# Editing a minibinder against an RloB domain-containing protein

The target is an RloB domain-containing protein from an unclassified Boseongicola.

Target sequence: MARRPAYRPQRRRIFVACEGASEVGYVALNRLIAEEAGLQVHLDIHDCCGGDPLAIVESAARMHNLRRAKRGAYVARSIFLDADRHGHQPDRSARAGRLIRKHGFHVVWSRPVLEALLLRHFPETERLQPATSDLAFEALIGRWPDYRKGMAAMELRDRLDAAAVARAADAEPALRTFLDLIDPGFLRA

Starting binder sequence: DSDDDDDDSDDANLSPEERRRRYRILIAALAEYQENGGISPELKQEFEEAARNSGSKWRAMLRVLSQ

Predicted complex (target, then binder):
Amino acid sequence: MARRPAYRPQRRRIFVACEGASEVGYVALNRLIAEEAGLQVHLDIHDCCGGDPLAIVESAARMHNLRRAKRGAYVARSIFLDADRHGHQPDRSARAGRLIRKHGFHVVWSRPVLEALLLRHFPETERLQPATSDLAFEALIGRWPDYRKGMAAMELRDRLDAAAVARAADAEPALRTFLDLIDPGFLRA
Amino acid sequence: DSDDDDDDSDDANLSPEERRRRYRILIAALAEYQENGGISPELKQEFEEAARNSGSKWRAMLRVLSQ
Repeated sequence: MARRPAYRPQRRRIFVACEGASEVGYVALNRLIAEEAGLQVHLDIHDCCGGDPLAIVESAARMHNLRRAKRGAYVARSIFLDADRHGHQPDRSARAGRLIRKHGFHVVWSRPVLEALLLRHFPETERLQPATSDLAFEALIGRWPDYRKGMAAMELRDRLDAAAVARAADAEPALRTFLDLIDPGFLRA
Repeated sequence: DSDDDDDDSDDANLSPEERRRRYRILIAALAEYQENGGISPELKQEFEEAARNSGSKWRAMLRVLSQ
């Protein structure tokens, strides 16, 4: 019967790749909210350090495979990407799409950038779709004067709680799907 | 190509009331543009007044919203 190594309880392990530091902070915020809710998940976050979508997806795929081999399997995998450069180089965008499908990544596209996704977290701006990065950023800092790119989870937590994330998920189906991948009870807690 | 030009000094000197007024103009313009594909002449004039005393970023945003 006891032929296995000592058993230890396992959290569900989720791989999450991020375009850069701002996305790392946002994903770490959701990890913090999950911990506050007592959910049994581990978000293994990878900072892809920028680039176009293909470069980011390649970094995500490479790191996912390395960590899977060394740390064990993941039950889900996701990437947070800005859409502002997607489609500008059609060949590279098509290759990125093929890799996303090949590796089974769920992608949360921020259109055009993360700051537009963050606007979804506030009642006054949850439905706004700024056409450019400058419009998104200016709308966000108007609502949140202290916002800076690359804020850590604890800094984001000062303004963003579970209710704010739920509001954003109602406006962003890809975010809702991501939160369900973390735990189906994420939005119910 | 200069990162310093993206954050104009005029915004740093605005009173809290002026910052709120500019924010509400921006949000109203975004909402109208999104709904109608353009902004009303009254709102365009308000945005132009805000852009006149601001850096090139606000003028670029007006061009996007006025197309």

Everything below, the structures as well as the binding outcomes, comes from computational prediction; none of it has been measured.

## Gln34Trp/Lys57His

According to the prediction, the Gln34Trp/Lys57His variant binds the target far worse than the parent, here the starting design. In that parent, the binder's Gln34 sits on helix 1, hydrogen-bonds to the backbone of the target's Arg127 and Gln129, and rests against Leu128 and Gln129. Lys57, on helix 3, lies over the target's Asp134 and Glu138 and forms a salt bridge with Glu138. The mutant has no reliable modelled pose, so its new contacts can't be read. A likely reason is that Trp cannot replace the hydrogen bonds of the Gln side chain, though the two swaps aren't separated. The parent stays.

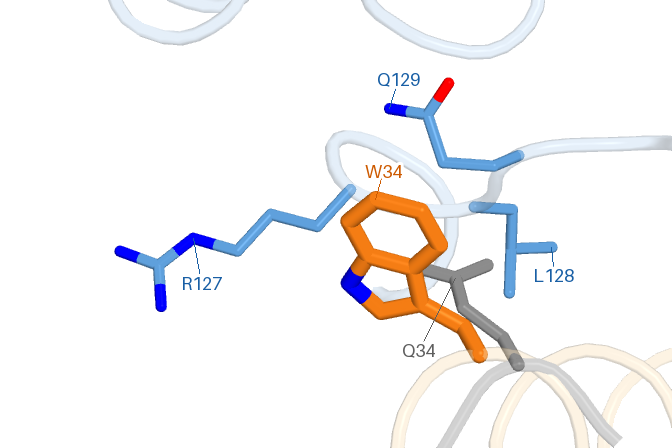
Close-up of Gln34Trp, with the old side chain in gray, the new one in orange and the target's Arg127, Leu128 and Gln129 in blue. Dashes in these pictures mark polar contacts in a single prediction; the description keeps to bonds found in a majority of the models.

## Leu30Tyr/Lys57His

Predicted affinity class for Leu30Tyr/Lys57His: severely compromised. Leu30, on the binder's helix 1, fits against the target's Leu128, Pro130 and Leu135, a thoroughly greasy patch. Lys57His returns, again putting the salt bridge to the target's Glu138 at risk. The model again fails to settle on a placement it trusts. Tyr is bulkier than Leu and carries a polar hydroxyl, which probably suits that patch poorly, but His57 may share the blame. Neither swap is kept.

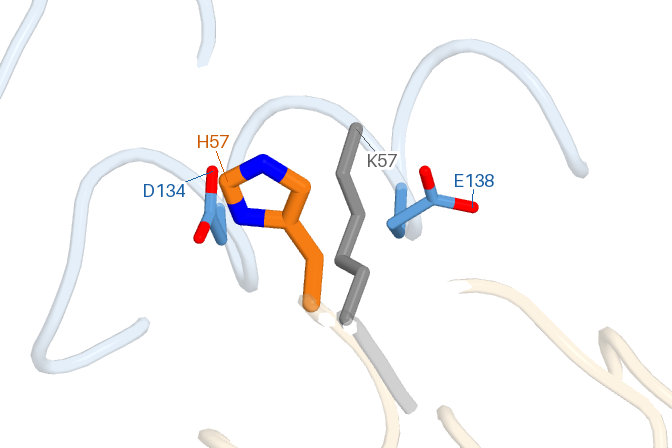
Close-up of Lys57His, laid onto the earlier design's pose, with the target's Asp134 and Glu138.

## Tyr23Lys/Lys57Arg

Swapped into the parent, the Tyr23Lys/Lys57Arg change is predicted to impair binding to the target badly. Tyr23 is on the binder's helix 1, where it hydrogen-bonds to the target's Glu124 and covers Gly142 and Arg143. Lys57Arg is the milder swap, since it preserves the positive charge facing the target's Asp134 and Glu138. No dependable pose emerges for the mutant. One plausible problem is that Lys23 would bring a positive charge towards the target's Arg143 while giving up the aromatic ring. The parent is unchanged.

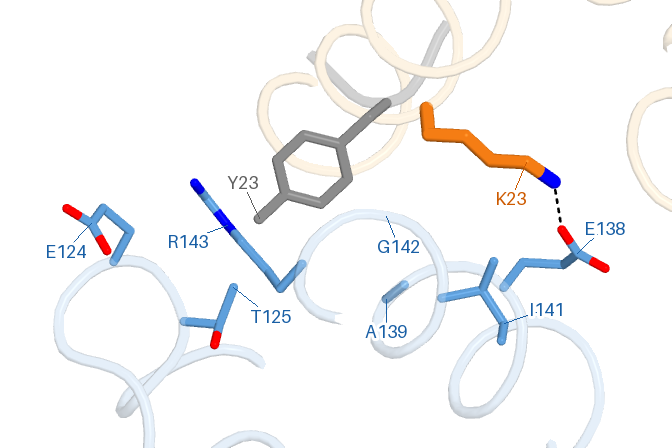
Close-up of Tyr23Lys, with the target's Glu124, Thr125, Glu138, Ala139, Ile141, Gly142 and Arg143.

## Tyr23Thr/Ile27Gln

Mutant Tyr23Thr/Ile27Gln; the target binding is predicted to be greatly diminished. Both positions are on the binder's helix 1. Tyr23 makes the contacts just described, and Ile27, one turn further along, nestles against the target's Thr125, Leu128 and Ala139. Once more the prediction gives no interface solid enough to interpret. Together the swaps remove an aromatic ring and put a polar amide where a greasy side chain sat, which probably costs hydrophobic contact. How much each contributes is unknown, and the parent carries on as it was.

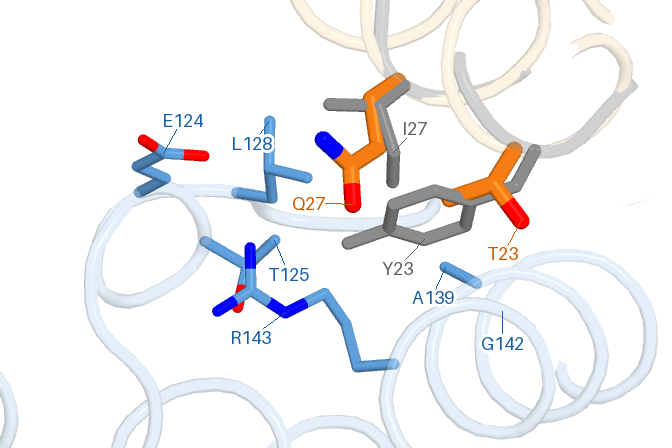
Close-up of Ile27Gln and Tyr23Thr, with the target's Glu124, Thr125, Leu128, Ala139, Gly142 and Arg143.

## Leu26Lys/Met61Phe

It is through Leu26Lys/Met61Phe that the binder is modified, and its predicted affinity for the target falls sharply. The binder's Leu26, on helix 1, leans on the target's Glu138 and Ala139. Met61, on helix 3, reaches Asp134, Leu135 and Glu138. The mutant's position on the target is too uncertain to describe. Lys26 could in principle attract Glu138, but it gives up greasy surface beside Ala139, and Phe61 is a stiffer, bulkier side chain than Met. Which matters more can't be told, and both swaps are dropped.

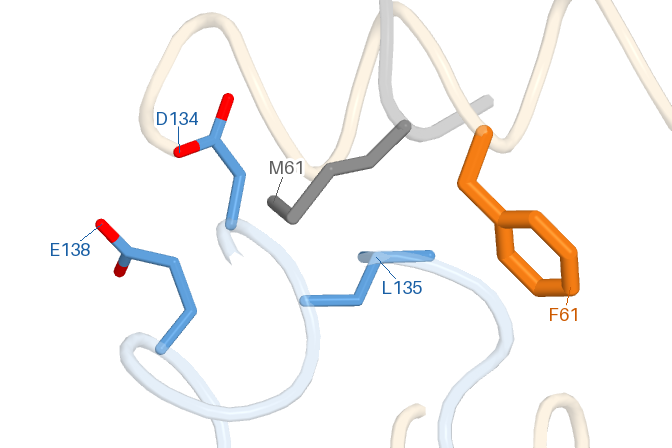
Close-up of Met61Phe, with the target's Asp134, Leu135 and Glu138.

## Tyr23Ser/Lys57Tyr

According to the prediction, the Tyr23Ser/Lys57Tyr variant binds the target far worse than the parent. Ser23 is too small to cover the target's Gly142 and Arg143 as Tyr23 does, and Tyr57 has no positive charge to pair with Glu138. The binder again lacks a trustworthy modelled placement. Losing the charge at 57 and the ring at 23 would both be expected to hurt, but the pair was tested only together. The starting design remains the parent.

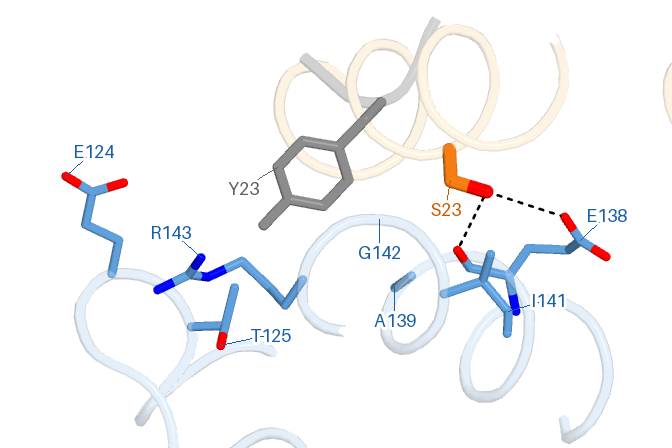
Close-up of Tyr23Ser, with the target's Glu124, Thr125, Glu138, Ala139, Ile141, Gly142 and Arg143.

## Asp11Tyr/Ser66Thr

Predicted affinity class for Asp11Tyr/Ser66Thr: improved. Asp11 lies in the loop before the binder's helix 1 and has no steady contact with the target; Tyr11 now covers the target's Ile141 and Gly142. Residue 66, near the end of helix 3, touches nothing steadily before or after. Elsewhere, the binder's Trp58 gains a hydrogen bond to the target's Glu138. The new aromatic surface at 11 is the likeliest source of the gain, although Ser66Thr isn't excluded. Both swaps are carried forward, and this mutant becomes the parent.

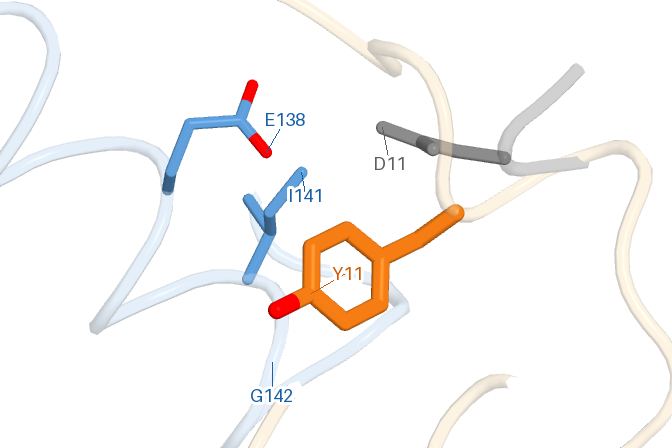
Close-up of Asp11Tyr, with the old binder laid onto the new pose and the target's Glu138, Ile141 and Gly142.

## Leu30Ile/Tyr33His

Swapped into the parent, the Leu30Ile/Tyr33His change is predicted to boost binding to the target. On the binder's helix 1, Ile30 keeps all three of Leu30's neighbors, the target's Leu128, Pro130 and Leu135. Tyr33 had no steady contact, and His33 makes only a marginal one with Ala131. The Trp58 hydrogen bond to Glu138 disappears. These contacts don't explain the gain; they show only that a branched greasy side chain is accepted at 30. Both swaps are kept, giving a new parent with Tyr11, Ile30, His33 and Thr66.

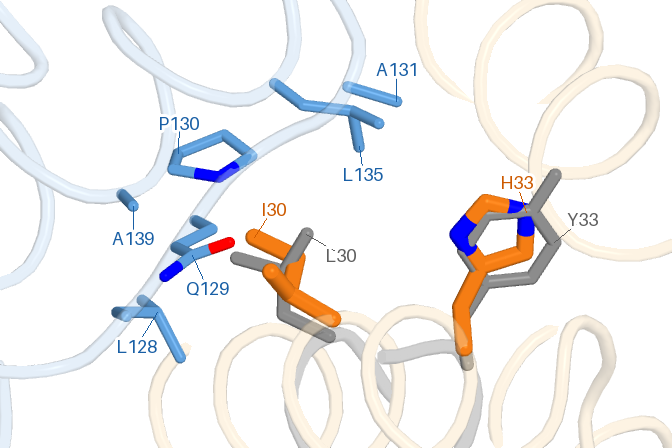
Close-up of Leu30Ile and Tyr33His, with the target's Leu128, Gln129, Pro130, Ala131, Leu135 and Ala139.

## Asp7Ala/Ile27Leu

Mutant Asp7Ala/Ile27Leu; the target binding is predicted to be preserved. Asp7, in the binder's leading loop, is clear of the target, and so is Ala7. On helix 1, Ile27 rests on the target's Leu128 and Ala139 in the current parent, whereas Leu27 shifts to Thr125. The binder's Tyr23 meanwhile picks up contact with Ala139 and a hydrogen bond to its backbone, which may offset what residue 27 gives up. With no clear gain, the parent stays.

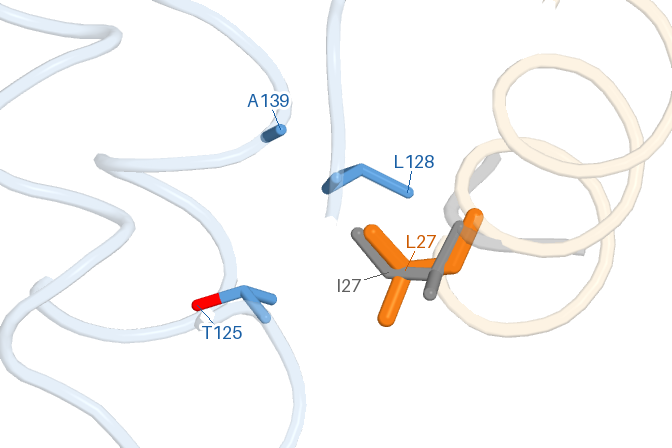
Close-up of Ile27Leu, with the target's Thr125, Leu128 and Ala139.

## Asp7Ala/Lys57Arg

It is through Asp7Ala/Lys57Arg that the binder is modified, and its predicted affinity for the target holds steady. Ala7 again stays away from the target. Arg57 keeps Lys57's place over Asp134 and Glu138 and forms salt bridges with both, where Lys57 paired only with Glu138. Positive charge is preserved, which probably explains why the swap is tolerated, yet the extra salt bridge brings no predicted advantage. The parent is retained.

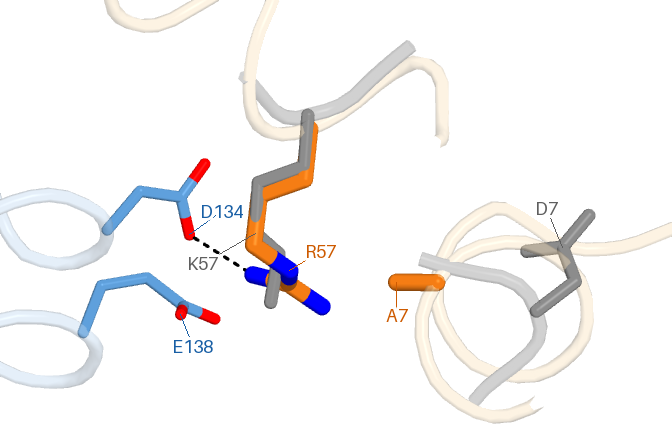
Close-up of Lys57Arg and Asp7Ala, with the target's Asp134 and Glu138.

## Asp8Ala/Tyr23Asp

According to the prediction, the Asp8Ala/Tyr23Asp variant binds the target no differently from the parent. Residue 8, in the leading loop, makes no steady contact either way. On helix 1, Tyr23 covers the target's Gly142 and Arg143; Asp23 still touches Gly142 and forms a salt bridge with Arg143, but sits close to the like-charged Glu124. The binder's Ile27 also gains contact with Thr125 and Arg143. The attraction to Arg143 plausibly makes up for the lost ring. Neither swap is adopted.

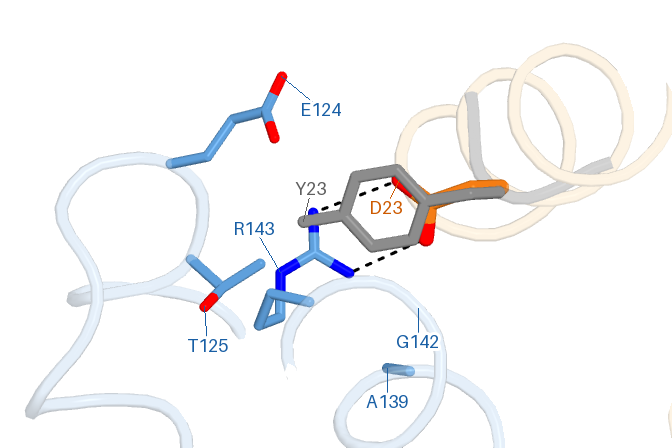
Close-up of Tyr23Asp, with the target's Glu124, Thr125, Ala139, Gly142 and Arg143.

## Ile30Val/Leu65Ile

Predicted affinity class for Ile30Val/Leu65Ile: compromised. Val30, on the binder's helix 1, still meets the target's Leu128, Pro130 and Leu135, and Ile65, on helix 3, still meets Leu135. The list of neighbors is the same as the parent's, so it doesn't account for the loss. Val is smaller than Ile and may fill the greasy patch less fully, but Leu65Ile could matter as much. The parent keeps Ile30 and Leu65.

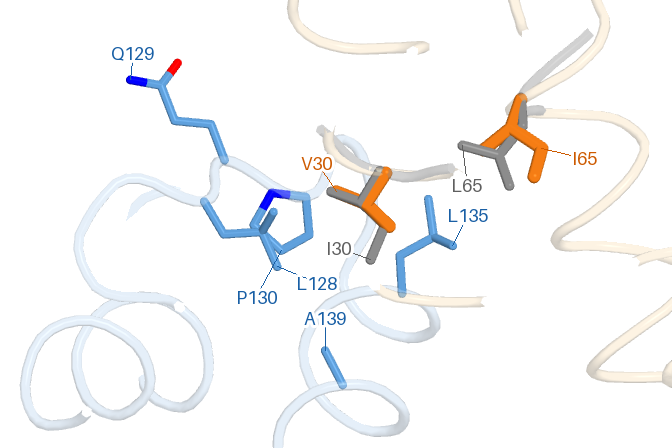
Close-up of Ile30Val and Leu65Ile, with the target's Leu128, Gln129, Pro130, Leu135 and Ala139.

## Ile27Val/Met61Ala

Swapped into the parent, the Ile27Val/Met61Ala change is predicted to impair binding to the target. Val27, on the binder's helix 1, touches the target's Thr125 and Leu128 but loses Ala139. On helix 3, Met61 spans Asp134, Leu135 and Glu138, while Ala61 has only a glancing contact with Leu135. The binder's Val64 gains contact with Leu135, apparently without making up the difference. The lost bulk at 61 is the more obvious deficit, though the swaps aren't tested apart. The parent stands.

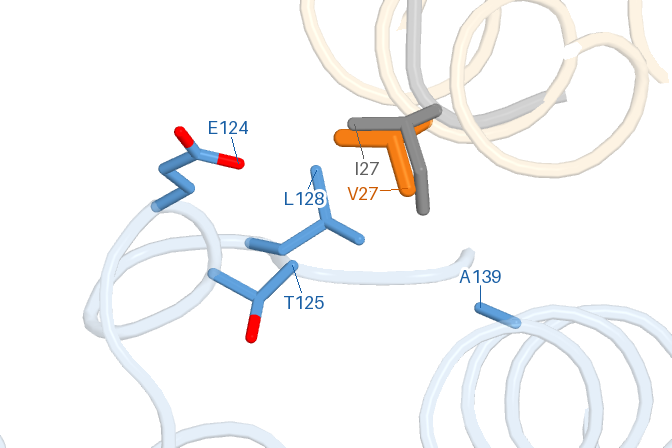
Close-up of Ile27Val, with the target's Glu124, Thr125, Leu128 and Ala139.

## Asp1Asn/Arg59Gln

Mutant Asp1Asn/Arg59Gln; the target binding is predicted to be preserved. Asp1 begins the binder's leading loop, and Arg59 is on helix 3. Neither has a steady contact with the target, and neither replacement gains one. Each swap removes a charge, but apparently too far from the interface to matter. The parent is kept.

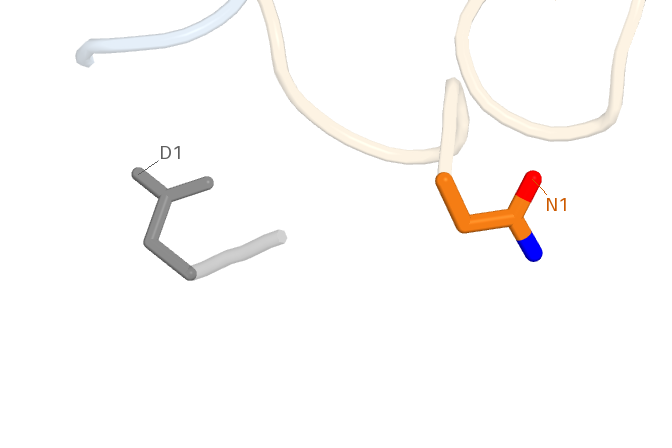
Close-up of Asp1Asn, with the old binder laid onto the new pose and no target residue close enough to be drawn.

## Tyr23His/Gln34Glu

It is through Tyr23His/Gln34Glu that the binder is modified, and its predicted affinity for the target falls. Both positions are on the binder's helix 1. His23 still covers the target's Gly142 and Arg143. Glu34 touches only Gln129, losing Leu128 and the hydrogen bonds to the backbone of Arg127 and Gln129. Replacing a neutral amide with a charged acid is the likelier cause, though His23 isn't cleared. Neither swap is carried forward.

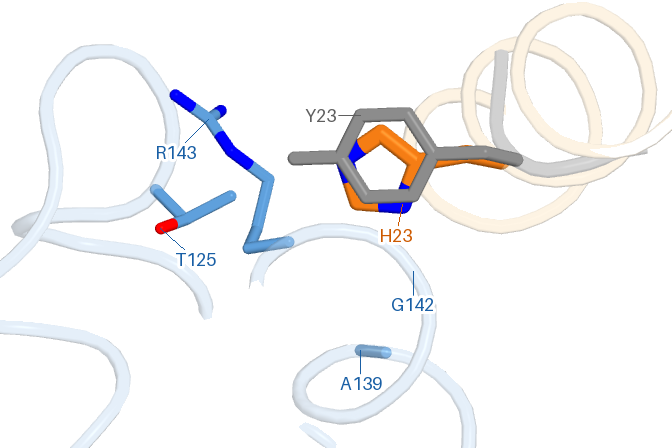
Close-up of Tyr23His, with the target's Thr125, Ala139, Gly142 and Arg143.

## The final design

The best design overall is the Leu30Ile/Tyr33His mutant, which also carries Asp11Tyr and Ser66Thr. It is predicted to bind far better than the starting design, with a confidently modelled interface.

Final binder sequence: DSDDDDDDSDYANLSPEERRRRYRILIAAIAEHQENGGISPELKQEFEEAARNSGSKWRAMLRVLTQ

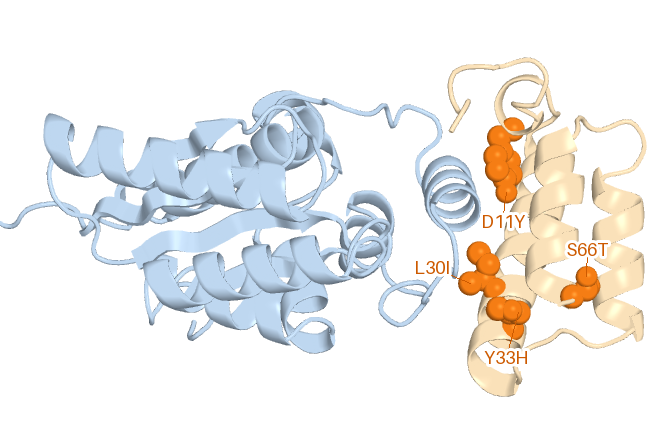
The whole final complex, with the target in pale blue, the binder in pale orange and the side chains that differ from the start as orange spheres.

## What this target wants from a binder

The predictions favor a greasy helix 1 against the target's Leu128, Pro130, Leu135 and Ala139. Position 30 wants Leu or Ile; Val and Tyr each appear in weaker mutants, always with a partner swap. Position 27 suits Ile, tolerates Leu, and is doubtful with Val or Gln. Leu26 is best left greasy.

Gln34 appears valuable for its hydrogen bonds to the target's backbone, and both Trp and Glu there accompany losses. Position 57 wants a positive charge facing Asp134 and Glu138: Lys and Arg both serve in the improved design, while His and Tyr appear only in failures. Met61 seems to need its flexible bulk, with Ala and Phe both suspect. Val64 and Leu65 complete the helix 3 contact.

Near Gly142 and Arg143, Tyr23 is a sound choice and Asp is tolerated; Lys, Thr, Ser and His are unproven, having been tried only alongside other risky swaps. An aromatic residue at 11 looks worthwhile for reaching Ile141 and Gly142. Positions 1, 7, 8 and 59 lie off the interface, and changing them appears to matter little.